Nanobody design against a bacterial plasmid stabilization protein

The target, a bacterial plasmid stabilization protein, had this sequence: MNNVRFLRPAELEMLDAVRYYEIQAPGLGVKFLDKIDSAVQGIANYPEACPVLRGNIRRRLIYRFPYGLLYRIDPTEIIVLATMHLHRHPDYWLDRA

The starting binder, a nanobody (VHH), had this sequence: QVQLVESGGGLVQPGGRLRLSCAASGFIFKLYKMQWYRQSPGTERELVAAIGPLNSGIDYGDSVKGRFTISRDNAKTTVYLEMNSLKPEDTATYYCSAKLLDDEYWGRGTQVTVSS

The two are predicted to dock like this:
């Protein structure tokens, strides 16, 4: 299984989303985190299955939430660059690549 | 009621190894960043290791990199610190901490003493 690591901005985006959903309803943040976990496991097991979005960056959509994980495959690990809300500007994350 | 209970401390010779555990209850463990801090008498508490949700944000203090390993088991609501190649300067009280947003909880600590 490939090691998956979040860049600090991606981690903060994930935690902000968890907080947002938990405020909307008790337990919704847990549901969101569970879907992120499923996406991370999918990336770890099949890193090349998701489409290339741009250059060497791929996107894994989060089931039932308007988020995607933007990631790249490095030689020794997989790097998640963003936990992106899909309604954000599509290029806001480019400085992280 | 929130509880963080550290265990696994003790007296060990230099070059030895210990495994610390912190059993957690009273909060939704998988949402929290889990941390190990340590403090020697007359010093400030310093970060030893951290691990976030989904094993994100793994970080180590400079003095323990390569020797210590943090891990978590969400099913057992427990965070671990594997301590190898122990040195006398690792002697301290080790504290478990859990943080999410403004929520921050601390355990009472476990003593680690590295001495001949």
């Amino acid at each position: 299984m490939n090691n998956v690591r979040f860049l600090r901005p991606a981690e903060l985006e994930m935690l902000d989303a968890v907080r947002y959903y938990e405020i909307q309803a008790p337990g919704l943040g847990v549901k969101f985190l569970d879907k992120i976990d499923s996406a991370v496991q999918g990336i770890a097991n099949y890193p090349e299955a998701c489409p290339v979005l741009r250059g060497n960056i791929r996107r894994r959509l989060i089931y039932r939430f308007p988020y995607g994980l933007l990631y790249r495959i490095d030689p020794t690990e997989i790097i998640v660059l963003a936990t992106m809300h899909l309604h954000r500007h599509p290029d806001y994350w480019l400085d992280r690549a | 009621q929130v509880q963080l209970v550290e265990s696994g401390g003790g007296l060990v010779q230099p070059g030895g190894r210990l495994r610390l555990s912190c059993a957690a209850s009273g909060f939704i463990f998988k949402l929290y960043k889990m941390q190990w801090y340590r403090q020697s008498p007359g010093t400030e508490r310093e970060l030893v290791a951290a691990i976030g949700p989904l094993n994100s944000g793994i970080d180590y203090g400079d003095s323990v990199k390569g020797r210590f390993t943090i891990s978590r088991d969400n099913a057992k609501t427990t965070v671990y610190l594997e301590m190898n190649s122990l040195k006398p300067e690792d002697t301290a009280t080790y504290y478990c901490s859990a943080k999410l947003l403004d929520d921050e909880y601390w355990g009472r600590g476990t003593q680690v003493t590295v001495s001949s």

The site was a mostly helical face of the target, where hydrophobic residues such as Leu15, Val18, Val30, Leu33 and Ile36 lay among charged ones such as Arg19, Glu22, Asp34 and Asp37, with Phe6 nearby on a strand. The starting binder approached it with all three CDR loops, including Ile28, Lys30 and Leu31 in CDR1, Pro53, Leu54 and Ser56 in CDR2, and Leu101 in CDR3. Numbering runs sequentially along each chain and follows no antibody scheme.

All structures and binding outcomes here were computed, and none came from an experiment. Each candidate was made from, and compared with, the best design up to that point, called the parent sequence.

The first candidate had valine in place of Ile28 and alanine in place of Leu31, and its computed binding was about unchanged. Val28 still lay against the target's Val30. Ala31 only grazed the target's Val30 and Leu33, whereas leucine had rested on both and on Val18. The two mutations could have been individually neutral or could have offset each other, and neither was kept.

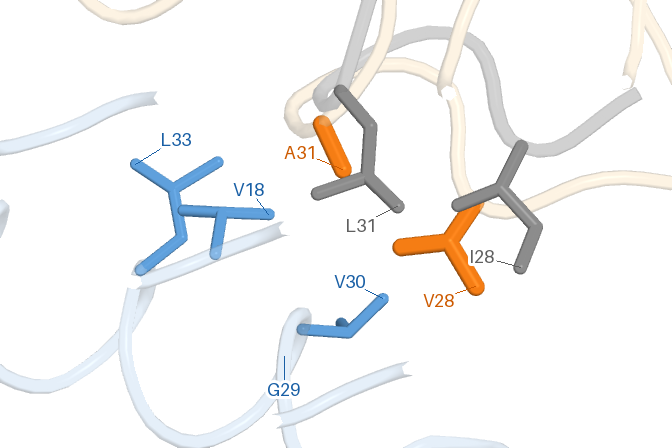
Valine at 28 and alanine at 31 by the target's Val18, Val30 and Leu33, with old side chains gray, new ones orange and target residues blue. Here and below, any dashes link polar atoms that lie close in one sampled model; the text follows the consensus of the predictions, so the two can differ.

With threonine in place of Lys30, predicted binding was weaker. The lysine had laid its aliphatic stem against the target's Leu33 and formed a salt bridge with Asp34. The variant could not be placed reliably on the target, but a short, uncharged side chain would probably serve neither role.

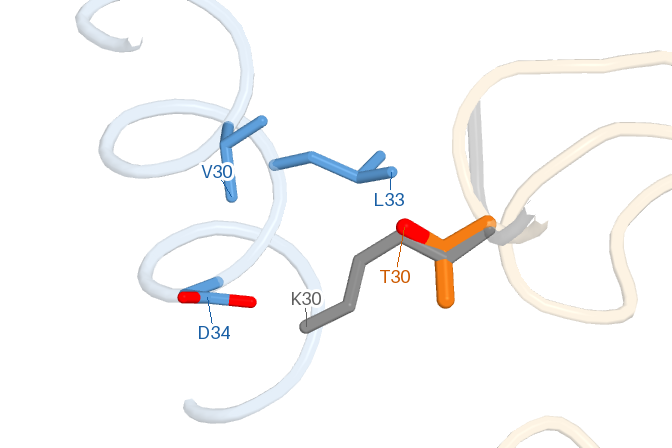
Threonine in place of Lys30, overlaid on the parent's pose, with the target's Val30, Leu33 and Asp34.

Glutamate in place of Gly52, in CDR2, made computed binding go down. The glycine had just brushed the target's Glu11, and the variant had no dependable pose. Added bulk and a negative charge beside another carboxylate were plausible causes.

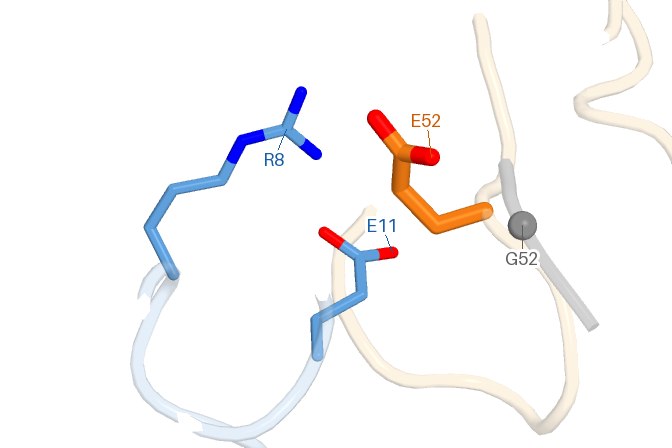
Glutamate in place of Gly52, near the target's Arg8 and Glu11.

A candidate with leucine in place of Ile28 was predicted to bind about as well as the parent sequence. Leucine kept the contact with the target's Val30 and also reached Glu22. That extra contact brought no evident benefit, and isoleucine stayed.

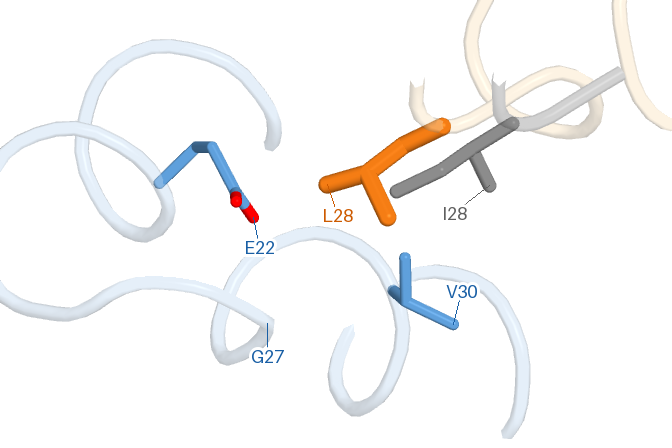
Leucine in place of Ile28, with the target's Glu22 and Val30.

Putting glutamine in place of Leu54 gave what was expected to be a weaker binder. Leucine had nestled against the target's Leu33, Ile36 and Asp37, while the variant's placement was uncertain. Glutamine is similar in size, so the likely problem was a polar amide on a largely hydrophobic patch.

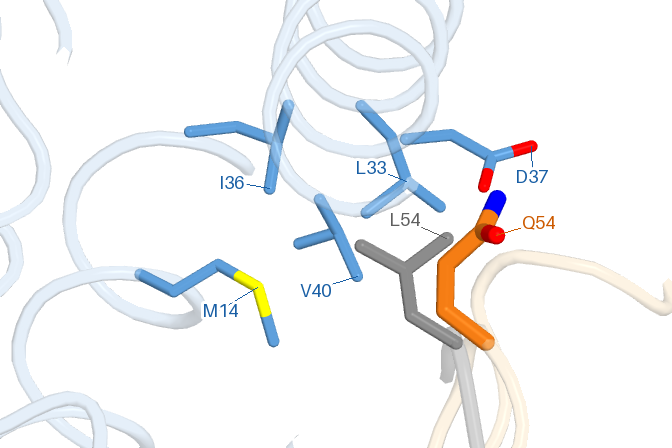
Glutamine in place of Leu54, overlaid on the parent's pose, with the target's Met14, Leu33, Ile36, Asp37 and Val40.

Arginine in place of Lys30, together with lysine in place of Glu104, was predicted to bind worse. No trustworthy pose emerged to show whether arginine preserved the salt bridge to the target's Asp34. Glu104, in CDR3, had made no lasting target contact, but reversing its charge could have acted indirectly. The loss could not be assigned to either mutation.

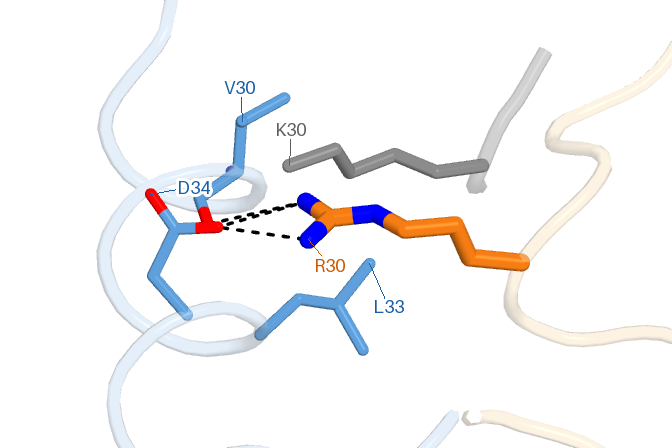
Arginine in place of Lys30, beside the target's Val30, Leu33 and Asp34.

With valine in place of Ile28 as the only mutation, computed binding went up sharply, and this candidate became the parent sequence. Valine only skimmed the target's Glu22 and Val30, and the binder's Pro53 drew back from the target's Leu15 and Leu33. These lighter contacts did not explain the gain, though a smaller residue than isoleucine or leucine may have let the loops settle differently. The result also suggested that Ala31 had cancelled the benefit of Val28 in the first candidate.

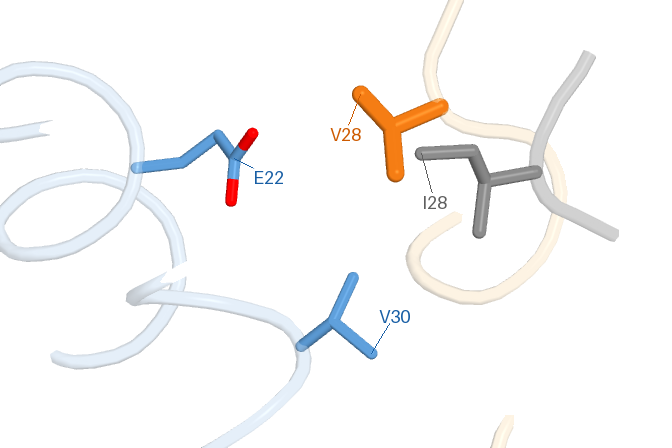
Valine in place of Ile28, with the target's Glu22 and Val30.

Predicted binding was much weaker with glycine in place of Pro53. The proline had been only just in contact with the target's Leu33, yet the variant could not be positioned with confidence. Glycine removes the side chain and frees the backbone, so CDR2 may have lost the shape that presented its neighbor Leu54.

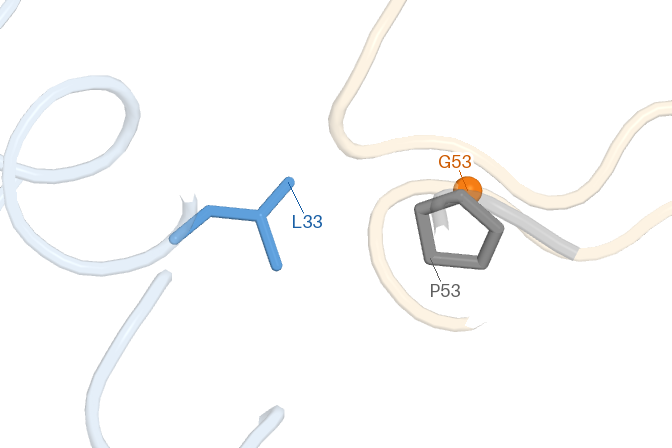
Glycine in place of Pro53, overlaid on the parent's pose, near the target's Leu33.

The candidate with isoleucine in place of Leu31 was expected to be a weaker binder. Isoleucine kept leucine's contacts with the target's Val18, Glu22 and Val30 but lost Leu33. The binder's Pro53 returned to the target's Leu15 and Leu33, while in CDR3 Leu100 lost the target's Leu15, and Leu101 lost both Leu15 and Asp16. In this parent sequence, a change of branching seemed to shift the binder at the expense of CDR3.

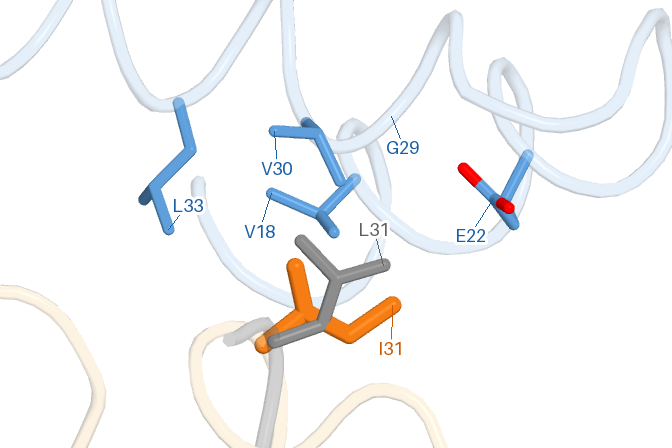
Isoleucine in place of Leu31, with the target's Val18, Glu22, Val30 and Leu33.

Glutamate in place of Asp103 left computed binding essentially level and was not kept. Aspartate had formed a salt bridge with the target's Arg19, whereas glutamate found no persistent partner. The bridge appeared dispensable, perhaps because the binder's Asp102 also paired with that arginine.

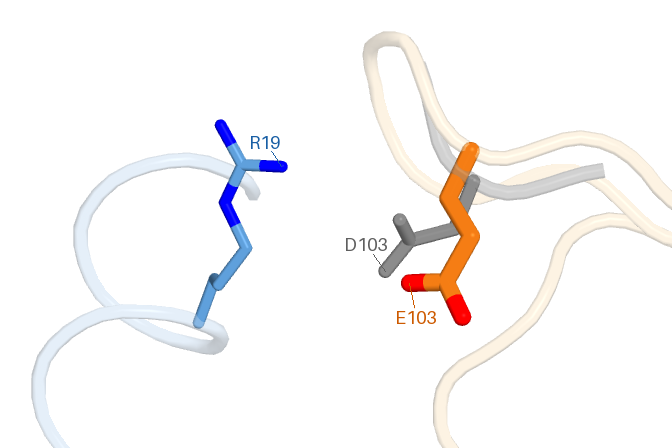
Glutamate in place of Asp103, near the target's Arg19.

With alanine in place of Leu101, computed binding went down steeply. Leucine had spanned the target's Leu15, Asp16 and Arg19, and alanine touched only Arg19. Elsewhere the binder's Leu100 lost the target's Leu15, its Asp102 lost the salt bridge to Arg19, and its Leu54 lost Met14. Pro53 again moved onto the target's Leu15 and Leu33. The spread of these changes suggested that Leu101 helped seat the whole binder.

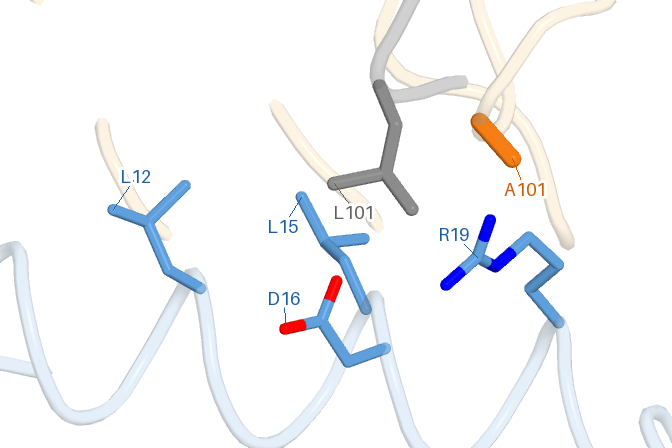
Alanine in place of Leu101, with the target's Leu12, Leu15, Asp16 and Arg19.

Valine in place of Pro53 was predicted to bind better and was carried into the parent sequence alongside Val28. Valine sat firmly against the target's Leu33, which proline had only brushed. Its branched side chain probably added hydrophobic contact while still restraining the backbone, neither of which glycine could do.

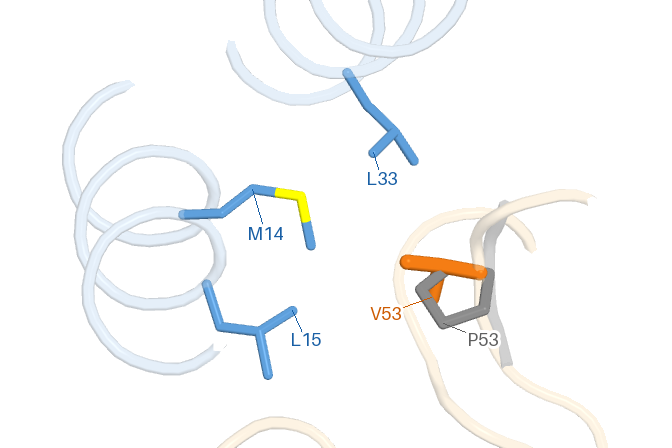
Valine in place of Pro53, with the target's Met14, Leu15 and Leu33.

Histidine in place of Lys30, combined with phenylalanine in place of Leu101, made predicted binding far weaker. The modelled complex was too uncertain to read new contacts from. Histidine, shorter and mostly neutral, would be a poor substitute in the salt bridge to the target's Asp34, and a rigid phenyl ring might not fit leucine's place along Leu15, Asp16 and Arg19. Either mutation, or both, could have been responsible.

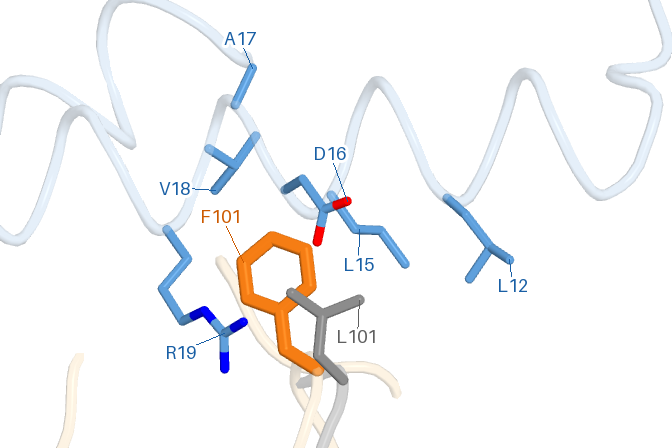
Phenylalanine in place of Leu101, overlaid on the parent's pose, with the target's Leu15, Asp16 and Arg19.

For arginine in place of Lys30 with isoleucine in place of Leu31, computed binding went up, and both joined the parent sequence. Lysine had paired only with the target's Asp34, whereas arginine formed salt bridges with Asp34 and Asp37 and lay along Val30 and Leu33. Ile31 held the target's Val18, Glu22 and Val30 and again gave up Leu33. The binder's Val28 closed on the target's Glu22, and its Leu54 left Leu33.

Both mutations had appeared earlier in candidates with weaker predicted binding. Here Arg30 may have covered the target's Leu33 as Ile31 withdrew, but the background had changed too, with Val53 present and Glu104 intact. The gain belonged to the pair in this setting.

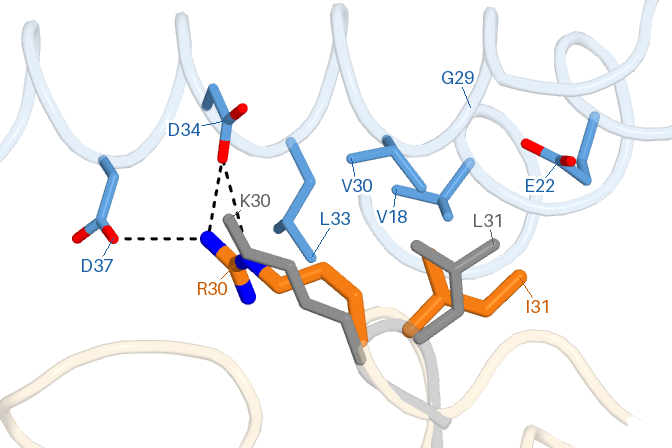
Arginine at 30 and isoleucine at 31, with the target's Val18, Glu22, Val30, Leu33, Asp34 and Asp37.

A candidate with histidine in place of Gly57 and glutamate in place of Asp102 showed no clear change in predicted binding. Histidine reached the target's Phe6 from a position that had made no regular contact, and glutamate preserved the salt bridge to Arg19. The added ring contact came with no net gain, and the parent sequence stood.

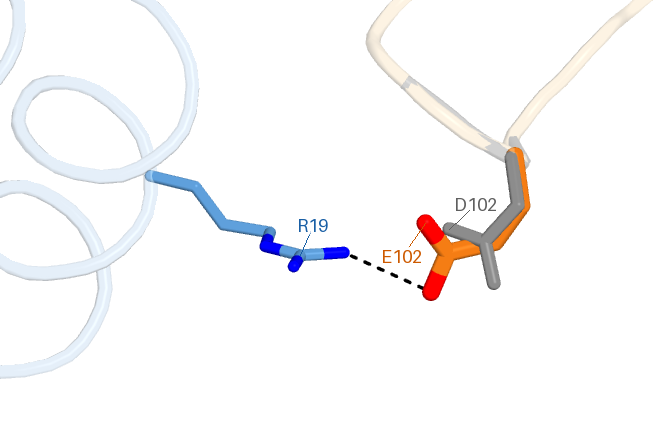
Glutamate in place of Asp102, beside the target's Arg19.

Threonine in place of Ile58 was expected to bind much like the parent sequence and was not adopted. Neither residue stayed in contact with the target, which probably explained why this CDR2 position tolerated a more polar side chain.

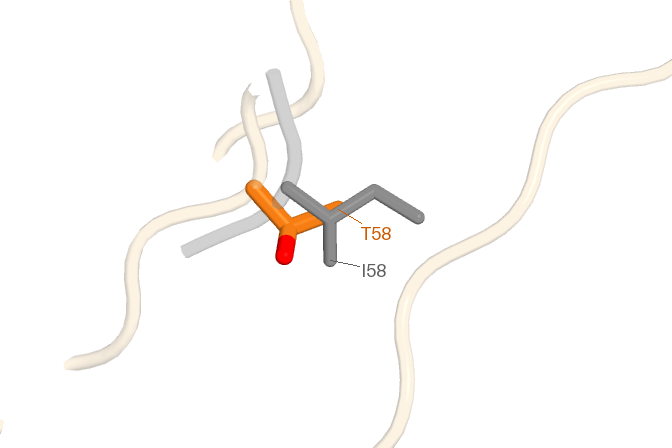
Threonine in place of Ile58, with no target residue near enough to be drawn.

When threonine in place of Ile58 was paired with glutamate in place of Asp102, computed binding again held steady, and neither was kept. Thr58 remained away from the target, and Glu102 paired with the target's Arg19 as aspartate had. Either length of acidic side chain seemed adequate.

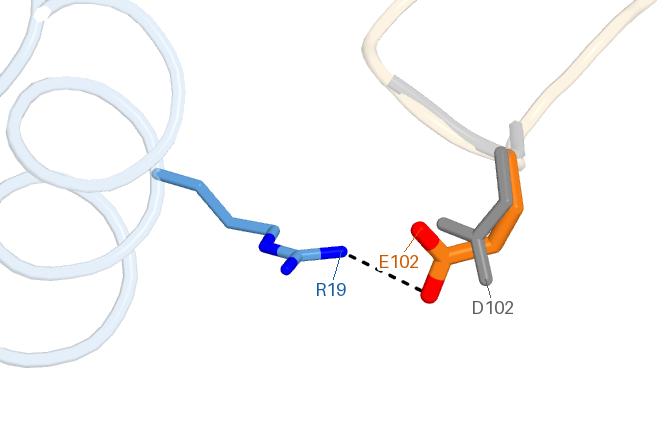
Glutamate in place of Asp102, with the target's Arg19.

The candidate carrying methionine in place of Ile31 and alanine in place of Leu100 was predicted to bind far worse. Ile31 had covered the target's Val18, Glu22 and Val30, and Leu100 had leaned on Leu15. No reliable pose was obtained. A more flexible side chain in CDR1 and a truncated one in CDR3 could each have loosened the hydrophobic fit, and their effects could not be separated.

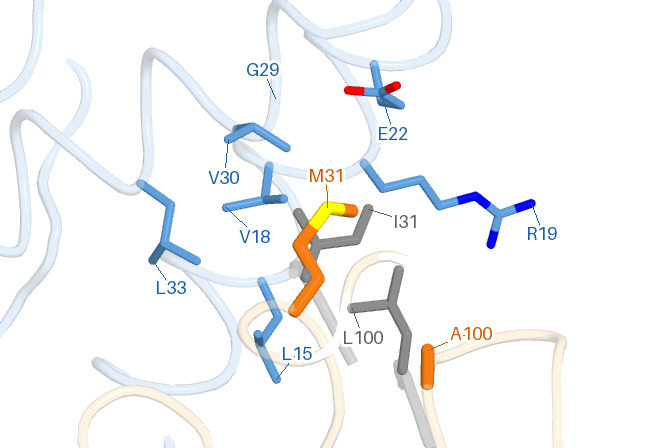
Methionine at 31 and alanine at 100, with the target's Leu15, Val18, Arg19, Glu22, Val30 and Leu33.

With valine in place of Leu101, predicted binding was much weaker. Valine retained the target's Leu15 and Arg19 but no longer reached Asp16, and the binder's Leu100 picked up a contact with Arg19. The penalty was large for so modest a change in contacts. Taken with the alanine result, it suggested that this position needed leucine's reach and shape as well as its hydrophobicity.

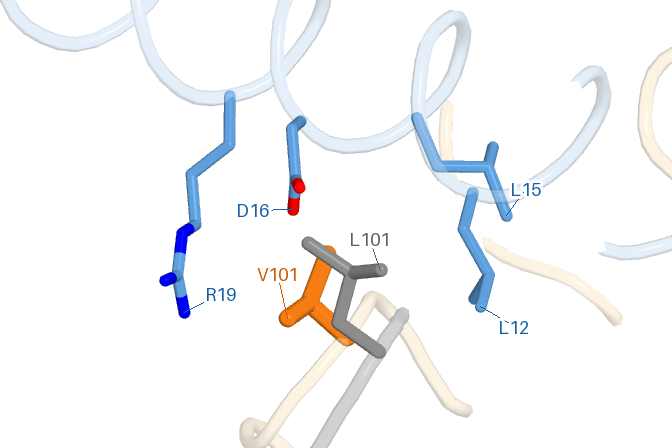
Valine in place of Leu101, with the target's Leu12, Leu15, Asp16 and Arg19.

The best design overall carried Val28, Arg30, Ile31 and Val53. It was predicted to bind far better than the starting nanobody, and its interface was modelled with confidence.

Its sequence was: QVQLVESGGGLVQPGGRLRLSCAASGFVFRIYKMQWYRQSPGTERELVAAIGVLNSGIDYGDSVKGRFTISRDNAKTTVYLEMNSLKPEDTATYYCSAKLLDDEYWGRGTQVTVSS

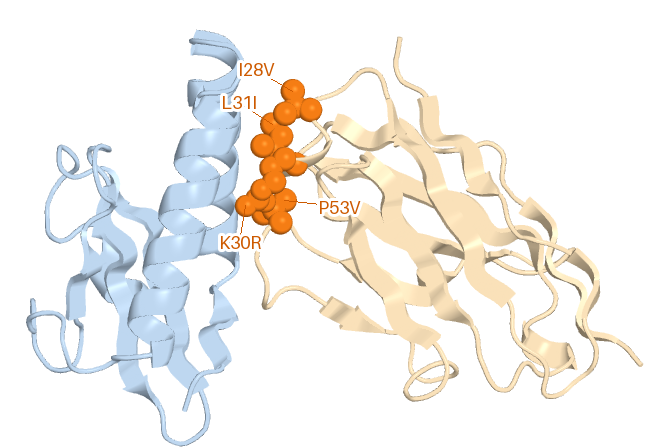
The whole final complex, with the target pale blue, the binder pale orange and the side chains that differ from the start as orange spheres.

Against this target, the predictions favored aliphatic side chains of well-matched size, flanked by salt bridges. In CDR1 that meant a small valine at 28 beside the target's Glu22, and a long, positive residue at 30, where arginine covered the target's Val30 and Leu33 and paired with Asp34 and Asp37. Position 31 suited a sizeable branched hydrophobe over the target's Val18 and Val30, with isoleucine favored only in the design that also had Arg30 and Val53.

In CDR2, the predictions favored valine at 53 against the target's Leu33, and leucine at 54 against Phe6, Met14, Ile36 and Asp37. The binder's Ser56 hydrogen-bonded to the backbone of the target's Val4, though it was never varied. In CDR3, the favored arrangement put Leu100 on the target's Leu15, Leu101 across Leu15, Asp16 and Arg19, and either acidic residue at 102 opposite Arg19.

The predictions argued against shortening Leu101, against glycine at 53, and against threonine at 30, glutamate at 52 or glutamine at 54. The mutations tried at 57, 58, 102 and 103 made little difference. Additional contacts alone did not ensure stronger predicted binding, and a mutation's effect could depend on its neighbors.